# Fitting a nanobody to a bacterial DUF503 protein

Target, a bacterial DUF503 domain-containing protein: MVIGSQRVRLFIPHCNSLKEKRSVLRKTIHRLRTHYNCAVAEVDDQNLWQSAILAIVTVAANRPQVDSLLQTIMRDLETAADFQVVEEYLEYL

Starting binder, a 116-residue nanobody: EVQLQASGGGLVQAGGSLRLSCAASRSIDGILLMGWYRQAPGKQRELVASILIKGKTNYPDSVKGRFAISRDNAENTVYLQMNSLKPEDTAVYYCNTLLSDYQSFWGQGTQVTVSS

Modelled complex:
Amino acid sequence: MVIGSQRVRLFIPHCNSLKEKRSVLRKTIHRLRTHYNCAVAEVDDQNLWQSAILAIVTVAANRPQVDSLLQTIMRDLETAADFQVVEEYLEYL
Amino acid sequence: EVQLQASGGGLVQAGGSLRLSCAASRSIDGILLMGWYRQAPGKQRELVASILIKGKTNYPDSVKGRFAISRDNAENTVYLQMNSLKPEDTAVYYCNTLLSDYQSFWGQGTQVTVSS
Repeated sequence: MVIGSQRVRLFIPHCNSLKEKRSVLRKTIHRLRTHYNCAVAEVDDQNLWQSAILAIVTVAANRPQVDSLLQTIMRDLETAADFQVVEEYLEYL
Repeated sequence: EVQLQASGGGLVQAGGSLRLSCAASRSIDGILLMGWYRQAPGKQRELVASILIKGKTNYPDSVKGRFAISRDNAENTVYLQMNSLKPEDTAVYYCNTLLSDYQSFWGQGTQVTVSS
């Protein structure tokens, strides 16, 4: 059993309020939860308008399966129009 | 504070090429990301290309294969090579930078006009 934890920092260049940031994040979090076998939450930078840190967690039988899912999720995030991925950190539990 | 100067815009015929430049006004520690965005009249500003400090690039499908972002670390300058230009590429192009303290700055726009 392998647990993967991916932290990612998102840059939201057009965002001018916490309300706008939360709208972008709520849409994104809902999409990830709906399309993938993962748990996701904002875990830092809650008071910044243009920065958000998400944690994305999954579990699988082995490390290659965890890696395959997280890589697919990261490609999804990298193609989003509302933000850019600027930092990422993966660890296994 | 960083001032960004974008240049290289102009009028070009469809199928042509342009190279945009975005120069930072001073040396700064740790630019995490530099990017190019564009805004056509009545439309939202959209990402065109970005490059991270470690060299990873990102392009939307609409320009992938036609546009290439690069940087010259000695000159603190980022370039956007735009090839195979189409009338739908007509917009004001803006450069943007994200610093290591997660503050961002925008340059003034440069107009790109592609005629048929």

The site comprises target strand residues R9, F11, S51 and Q84 through E88, loop residues P13, H14, D45, L48 and Q50, and helix residue E78. Numbering is sequential along each chain rather than by an antibody scheme.

All structures and changes in binding are predicted, not measured. Each trial makes substitutions in the template, the best binder so far. The first template is the starting nanobody, which cannot be placed on the target with confidence.

## The CDR2 and CDR3 loops

Problem 1. What does Y102->H, in CDR3, do to affinity for the target?

Solution. It reduces predicted affinity, so the template stays. Histidine offers a smaller, more polar ring, but neither design has a reliable pose from which to read an explanation.

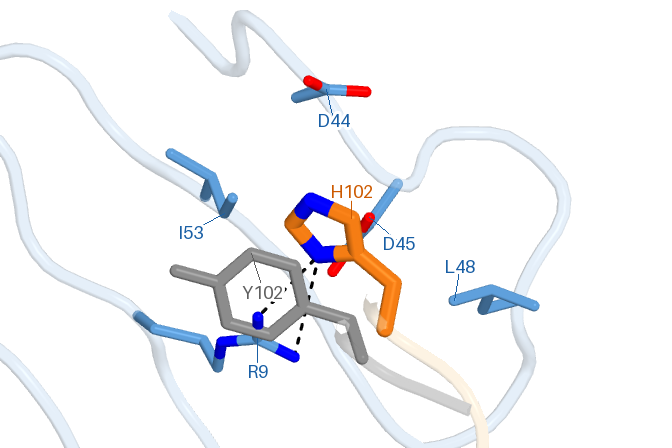
Y102->H near target R9, D45 and L48, with the old binder laid onto the new pose (old side chain gray, new orange, target residues blue). These views use one predicted model apiece and draw its polar contacts as dashes; the text goes by what most predictions agree on, which may be fewer bonds.

Problem 2. Following N58->K + L98->Y, how does the binder compare with the template?

Solution. It is predicted to bind comparably, and neither substitution is kept. A pose does emerge: K58 in CDR2 hydrogen-bonds to the target backbone at E78, A80 and F83, while Y98 in CDR3 rests against target F11 and V86 and hydrogen-bonds to target S51. Plausible contacts need not add up to an improvement.

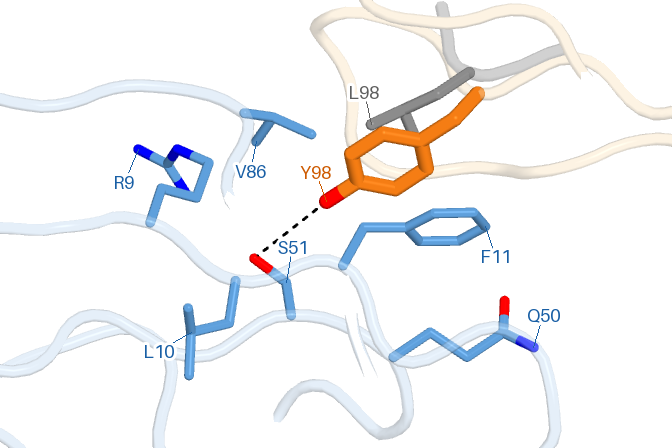
L98->Y among target F11, S51 and V86.

Problem 3. Is binding impaired by L52->V, in CDR2?

Solution. Yes, predicted binding weakens, and leucine stays. Valine is shorter and branches closer to the backbone, but with both poses uncertain, no particular contact can be blamed.

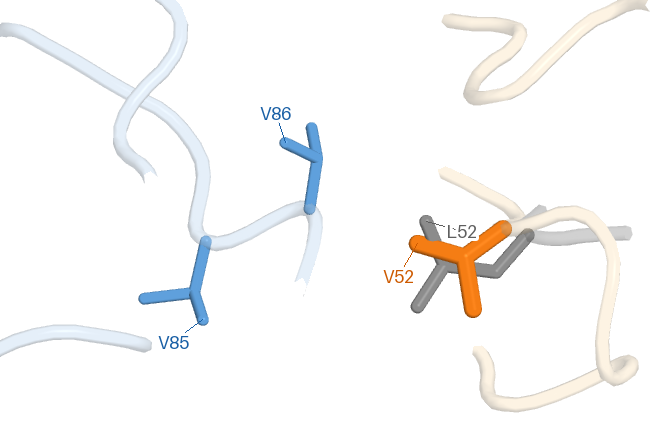
L52->V beside target V85 and V86.

Problem 4. How does Y102->E affect affinity?

Solution. Computed affinity falls, and the substitution is dropped. A flexible acid replaces an aromatic ring, and the binder still has no dependable placement to show why that matters.

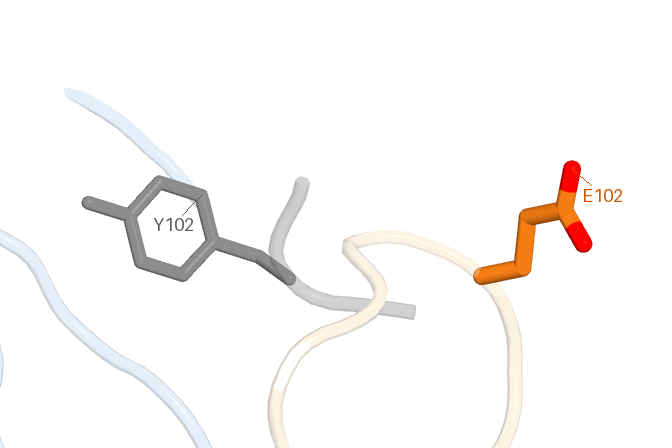
Y102->E, with the old binder laid onto the new pose and no target residue close enough to draw.

Problem 5. After L52->I, how does the binder measure up to the template?

Solution. It is expected to bind worse and is set aside, its pose still unresolved. Isoleucine matches leucine in size but shares valine's early branching, so the two losses suggest that shape matters at binder position 52.

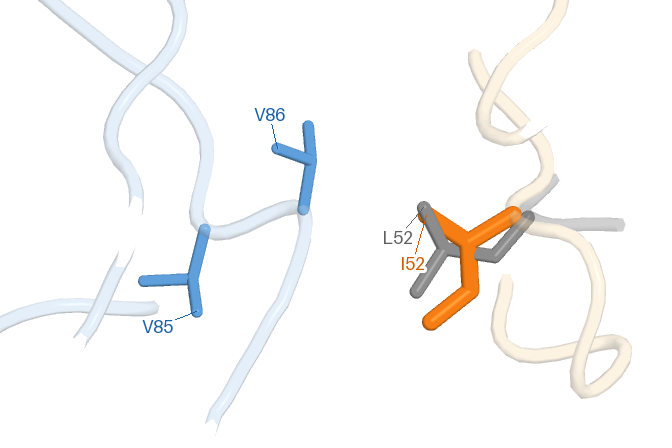
L52->I beside target V85 and V86.

Problem 6. Does Y102->F impair binding?

Solution. Yes, modelled binding is weaker, and tyrosine stays. Only the hydroxyl is removed, which suggests that it is useful, although neither design is placed firmly enough to identify its partner.

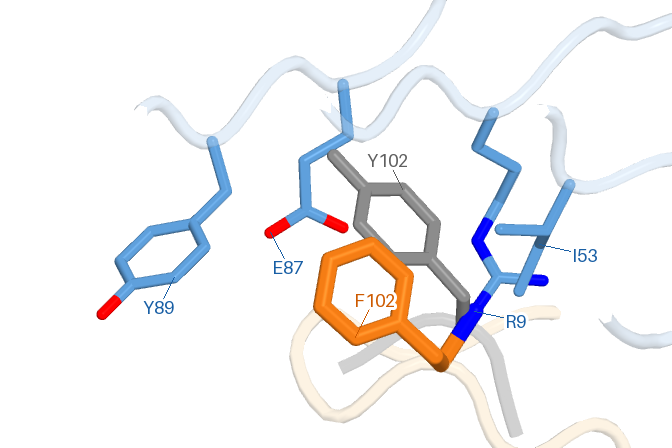
Y102->F near target R9, I53, E87 and Y89, with the old binder laid onto the new pose.

Problem 7. What does L98->F do to affinity?

Solution. It raises predicted affinity, and this design becomes the template. The binder now takes a defined pose, with F98 against target F11 and V86. A broad aromatic ring plausibly covers this hydrophobic patch better than leucine. Tyrosine reaches the same patch in trial 2 without a gain, but either its hydroxyl or the accompanying N58->K could account for that.

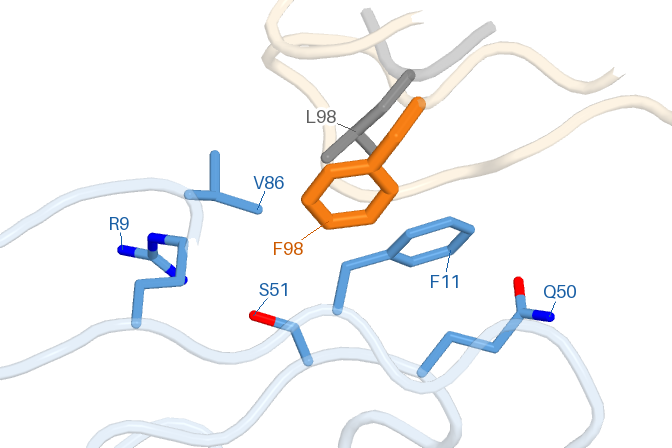
L98->F with target R9, F11, Q50, S51 and V86.

## Around target Q84, E78 and V86

Problem 8. Following S50->G, in CDR2, how does the binder compare with the template?

Solution. It is predicted to bind worse, so serine stays. Binder S50 hydrogen-bonds to target Q84, whereas glycine only grazes it. Binder Y37 picks up a hydrogen bond to Q84, apparently without making up the loss.

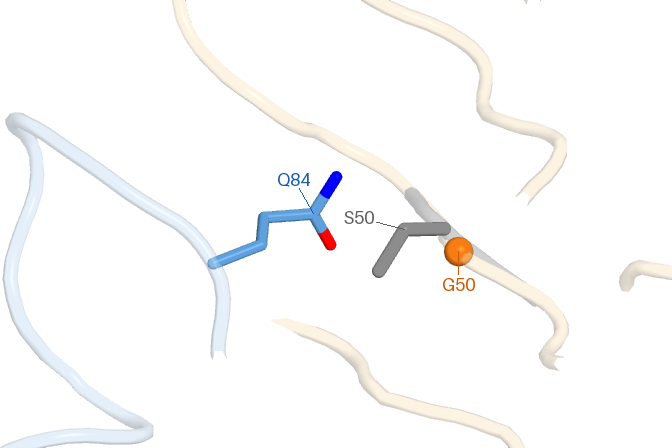
S50->G next to target Q84.

Problem 9. Is binding impaired by N58->Y?

Solution. Yes, severely in the prediction, and asparagine is retained. Binder N58 hydrogen-bonds to the backbone of target E78; with tyrosine, the binder loses its reliable pose. The bulky ring may not fit where a small amide, or the flexible lysine of trial 2, can reach the backbone.

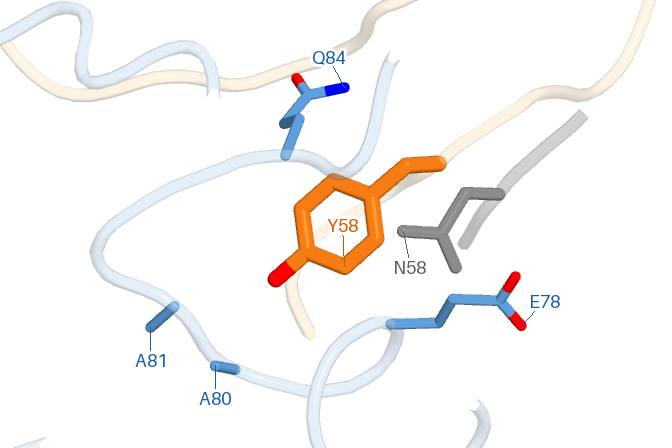
N58->Y near target E78, A80, A81 and Q84.

Problem 10. What happens to affinity with L32->I + Y102->W?

Solution. Predicted affinity drops sharply, and both are discarded. In the template, L32 in CDR1 lies against target V86, while binder Y102 hydrogen-bonds to target R9 and nestles among target R9, L48 and S51. The variant cannot be placed reliably. Altered branching or a larger ring lacking the hydroxyl could be responsible, and this trial cannot separate them.

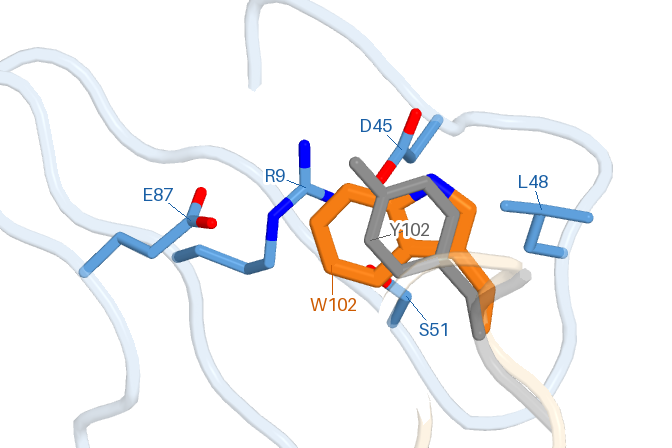
Y102->W near target R9, L48 and S51, with the variant laid onto the template's pose.

## CDR3 near target Q50, and the CDR1 loop

Problem 11. With S104->G, how does binding compare with the template's?

Solution. It is predicted to be stronger, and G104 joins the template. Binder S104 touches target F11 and hydrogen-bonds to target Q50; glycine bonds to Q50 through its backbone. Both this position and binder N96 lose contact with F11, so the contacts alone do not explain the gain. Glycine may let CDR3 adopt a more comfortable backbone shape.

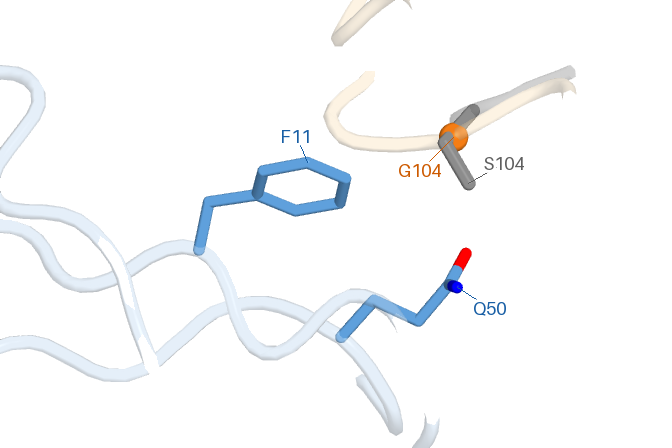
S104->G beside target F11 and Q50.

Problem 12. Is binding impaired by D29->L + G30->P, in CDR1?

Solution. Not at all; predicted binding is enhanced, and both are carried forward. Neither position contacts the target consistently, before or after, although binder N96 regains its contact with target F11. The effect seems indirect: proline may stiffen the loop, or losing a negative charge may help near a site with several acidic residues. Neither substitution can be credited alone.

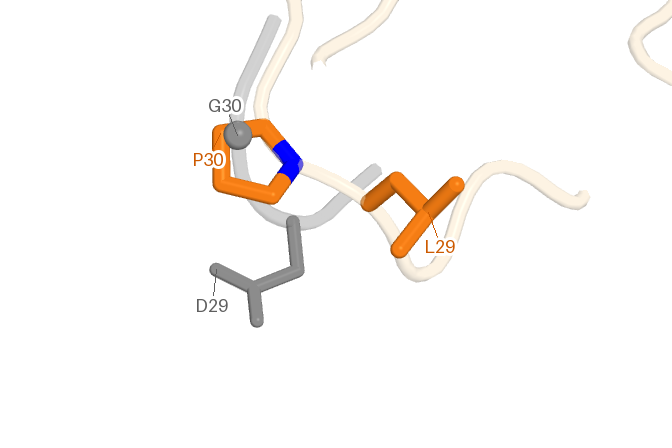
D29->L + G30->P, with no target residue close enough to draw.

## The strand surface at target F11, V86 and R9

Problem 13. What does F98->L do to affinity?

Solution. It greatly reduces computed affinity, so phenylalanine stays. Leucine still touches target F11 and V86, just as the ring does. Together with trial 7, this suggests that how fully a side chain covers the patch matters even when its neighbours are unchanged.

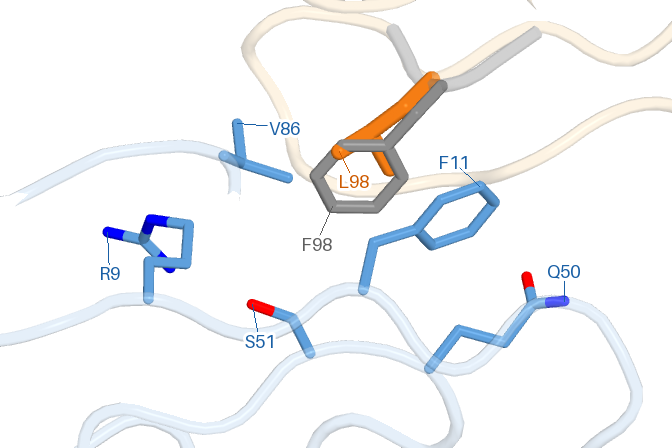
F98->L with target R9, F11, Q50, S51 and V86.

Problem 14. Following L32->W, how does the binder compare with the template?

Solution. It is expected to bind far worse, and leucine is kept. Both side chains lean on target V86, so the contacts give no clear reason. Tryptophan may be too large to sit there without disturbing the surrounding fit.

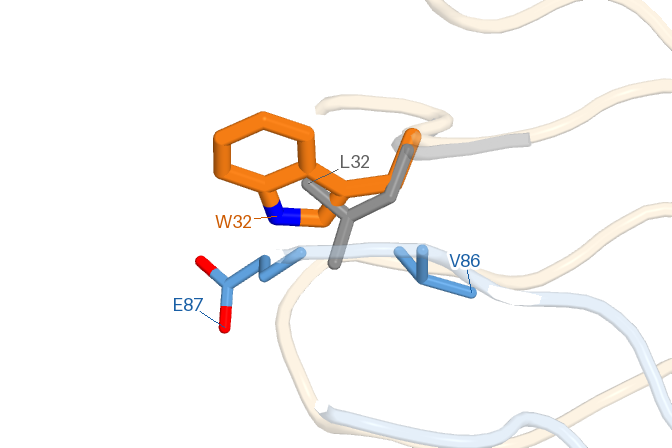
L32->W beside target V86 and E87.

Problem 15. Does Y102->H + G104->L impair binding?

Solution. Yes, predicted binding is much weaker, and the template stands. Binder Y102 and G104 hydrogen-bond to target R9 and Q50 respectively, whereas the variant has no trustworthy pose. Histidine is unfavorable alone in trial 1, and leucine may crowd the loop, but their shares in this loss are unknown.

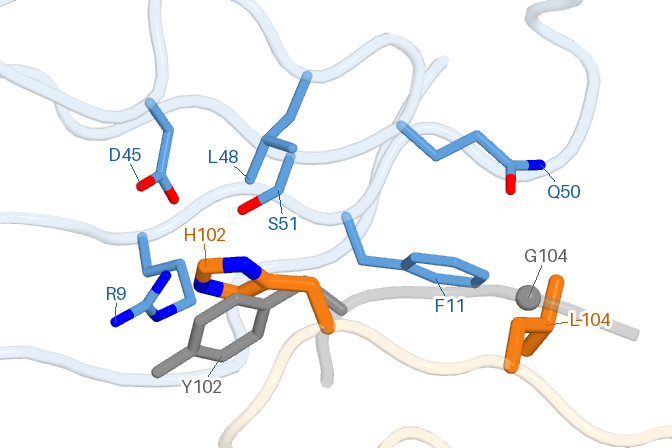
Y102->H + G104->L near target R9, F11, L48 and Q50.

Problem 16. How does L33->T, in CDR1, affect affinity?

Solution. Modelled affinity falls steeply, and leucine stays. Binder L33 sits against target F11 and Q84; threonine hydrogen-bonds to Q84 but leaves F11. The neighbours rearrange too: binder S50 and N58 lose their hydrogen bonds to target Q84, S50 merely resting against it, while binder Y37 gains both packing and a hydrogen bond there. The new bonds apparently cannot replace the hydrophobic cover and the original network.

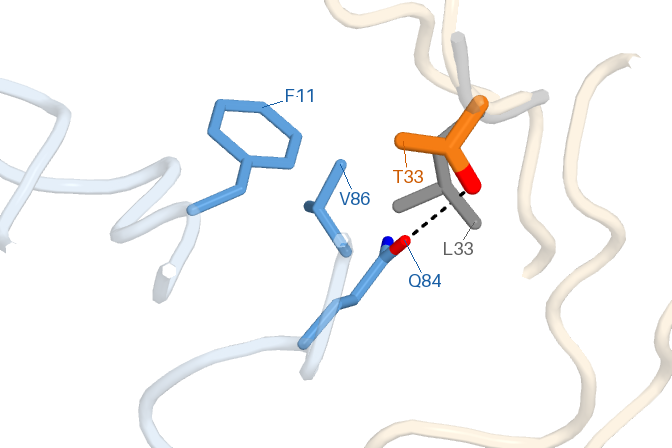
L33->T among target F11, Q84 and V86.

Problem 17. After Y102->D, how does the binder measure up to the template?

Solution. It is predicted to bind far worse and is dropped. Tyrosine's hydrogen bond to target R9 and its packing with target R9, L48 and S51 give way to an uncertain pose. An acid might seem a natural partner for arginine, but the losses with D, E, H and F suggest that this position needs ring and hydroxyl together.

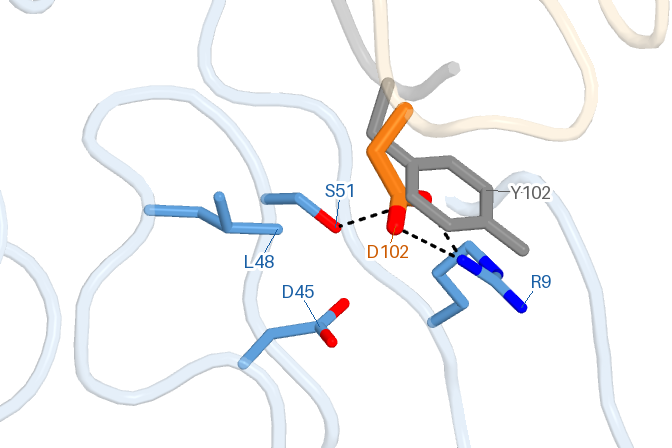
Y102->D near target R9, D45, L48 and S51.

Problem 18. Is binding impaired by F98->D?

Solution. Yes, the predicted loss is large, and phenylalanine remains. Without the ring against target F11 and V86, the binder has no well-defined placement. Burying a carboxylate on that nonpolar patch would probably strip away its water and offer little in return.

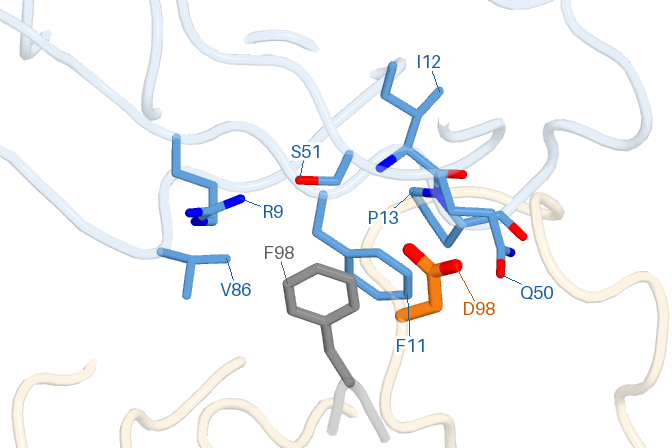
F98->D near target R9, F11 and V86, with the variant laid onto the template's pose.

## The whole interface

The best design carries D29->L + G30->P + L98->F + S104->G: EVQLQASGGGLVQAGGSLRLSCAASRSILPILLMGWYRQAPGKQRELVASILIKGKTNYPDSVKGRFAISRDNAENTVYLQMNSLKPEDTAVYYCNTFLSDYQGFWGQGTQVTVSS

It is predicted to bind far better than the starting nanobody, with moderate confidence in the modelled interface.

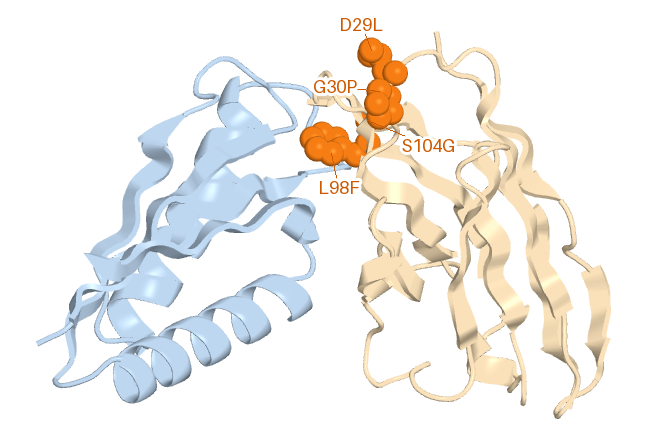
The final complex, with the target pale blue, the binder pale orange and the side chains that differ from the start as orange spheres.

The predictions favor a hydrophobic centre over target F11 and V86, made of phenylalanine at binder position 98 and leucines at 32, 33 and 52. Beside it, they favor small polar side chains at binder 50 and 58, which hydrogen-bond to target Q84, with N58 also reaching the backbone of target E78. CDR3 does best with tyrosine at 102, facing target R9, and glycine at 104, beside target Q50. Binder L29 and P30 help as a pair without steady contact.

Other modelled contacts are untested by substitution. Binder K56 forms salt bridges with target E78 and E88, the binder's framework residues Y37, R45 and W106 meet the target loop at P13 and H14, and binder L47 touches target Q84.

The predictions argue against shrinking or charging binder position 98, enlarging 32, making 33 small and polar, or putting an early-branching side chain at 52. They also disfavor removing the serine at 50, placing a bulky ring at 58, and giving up either the ring or the hydroxyl at 102.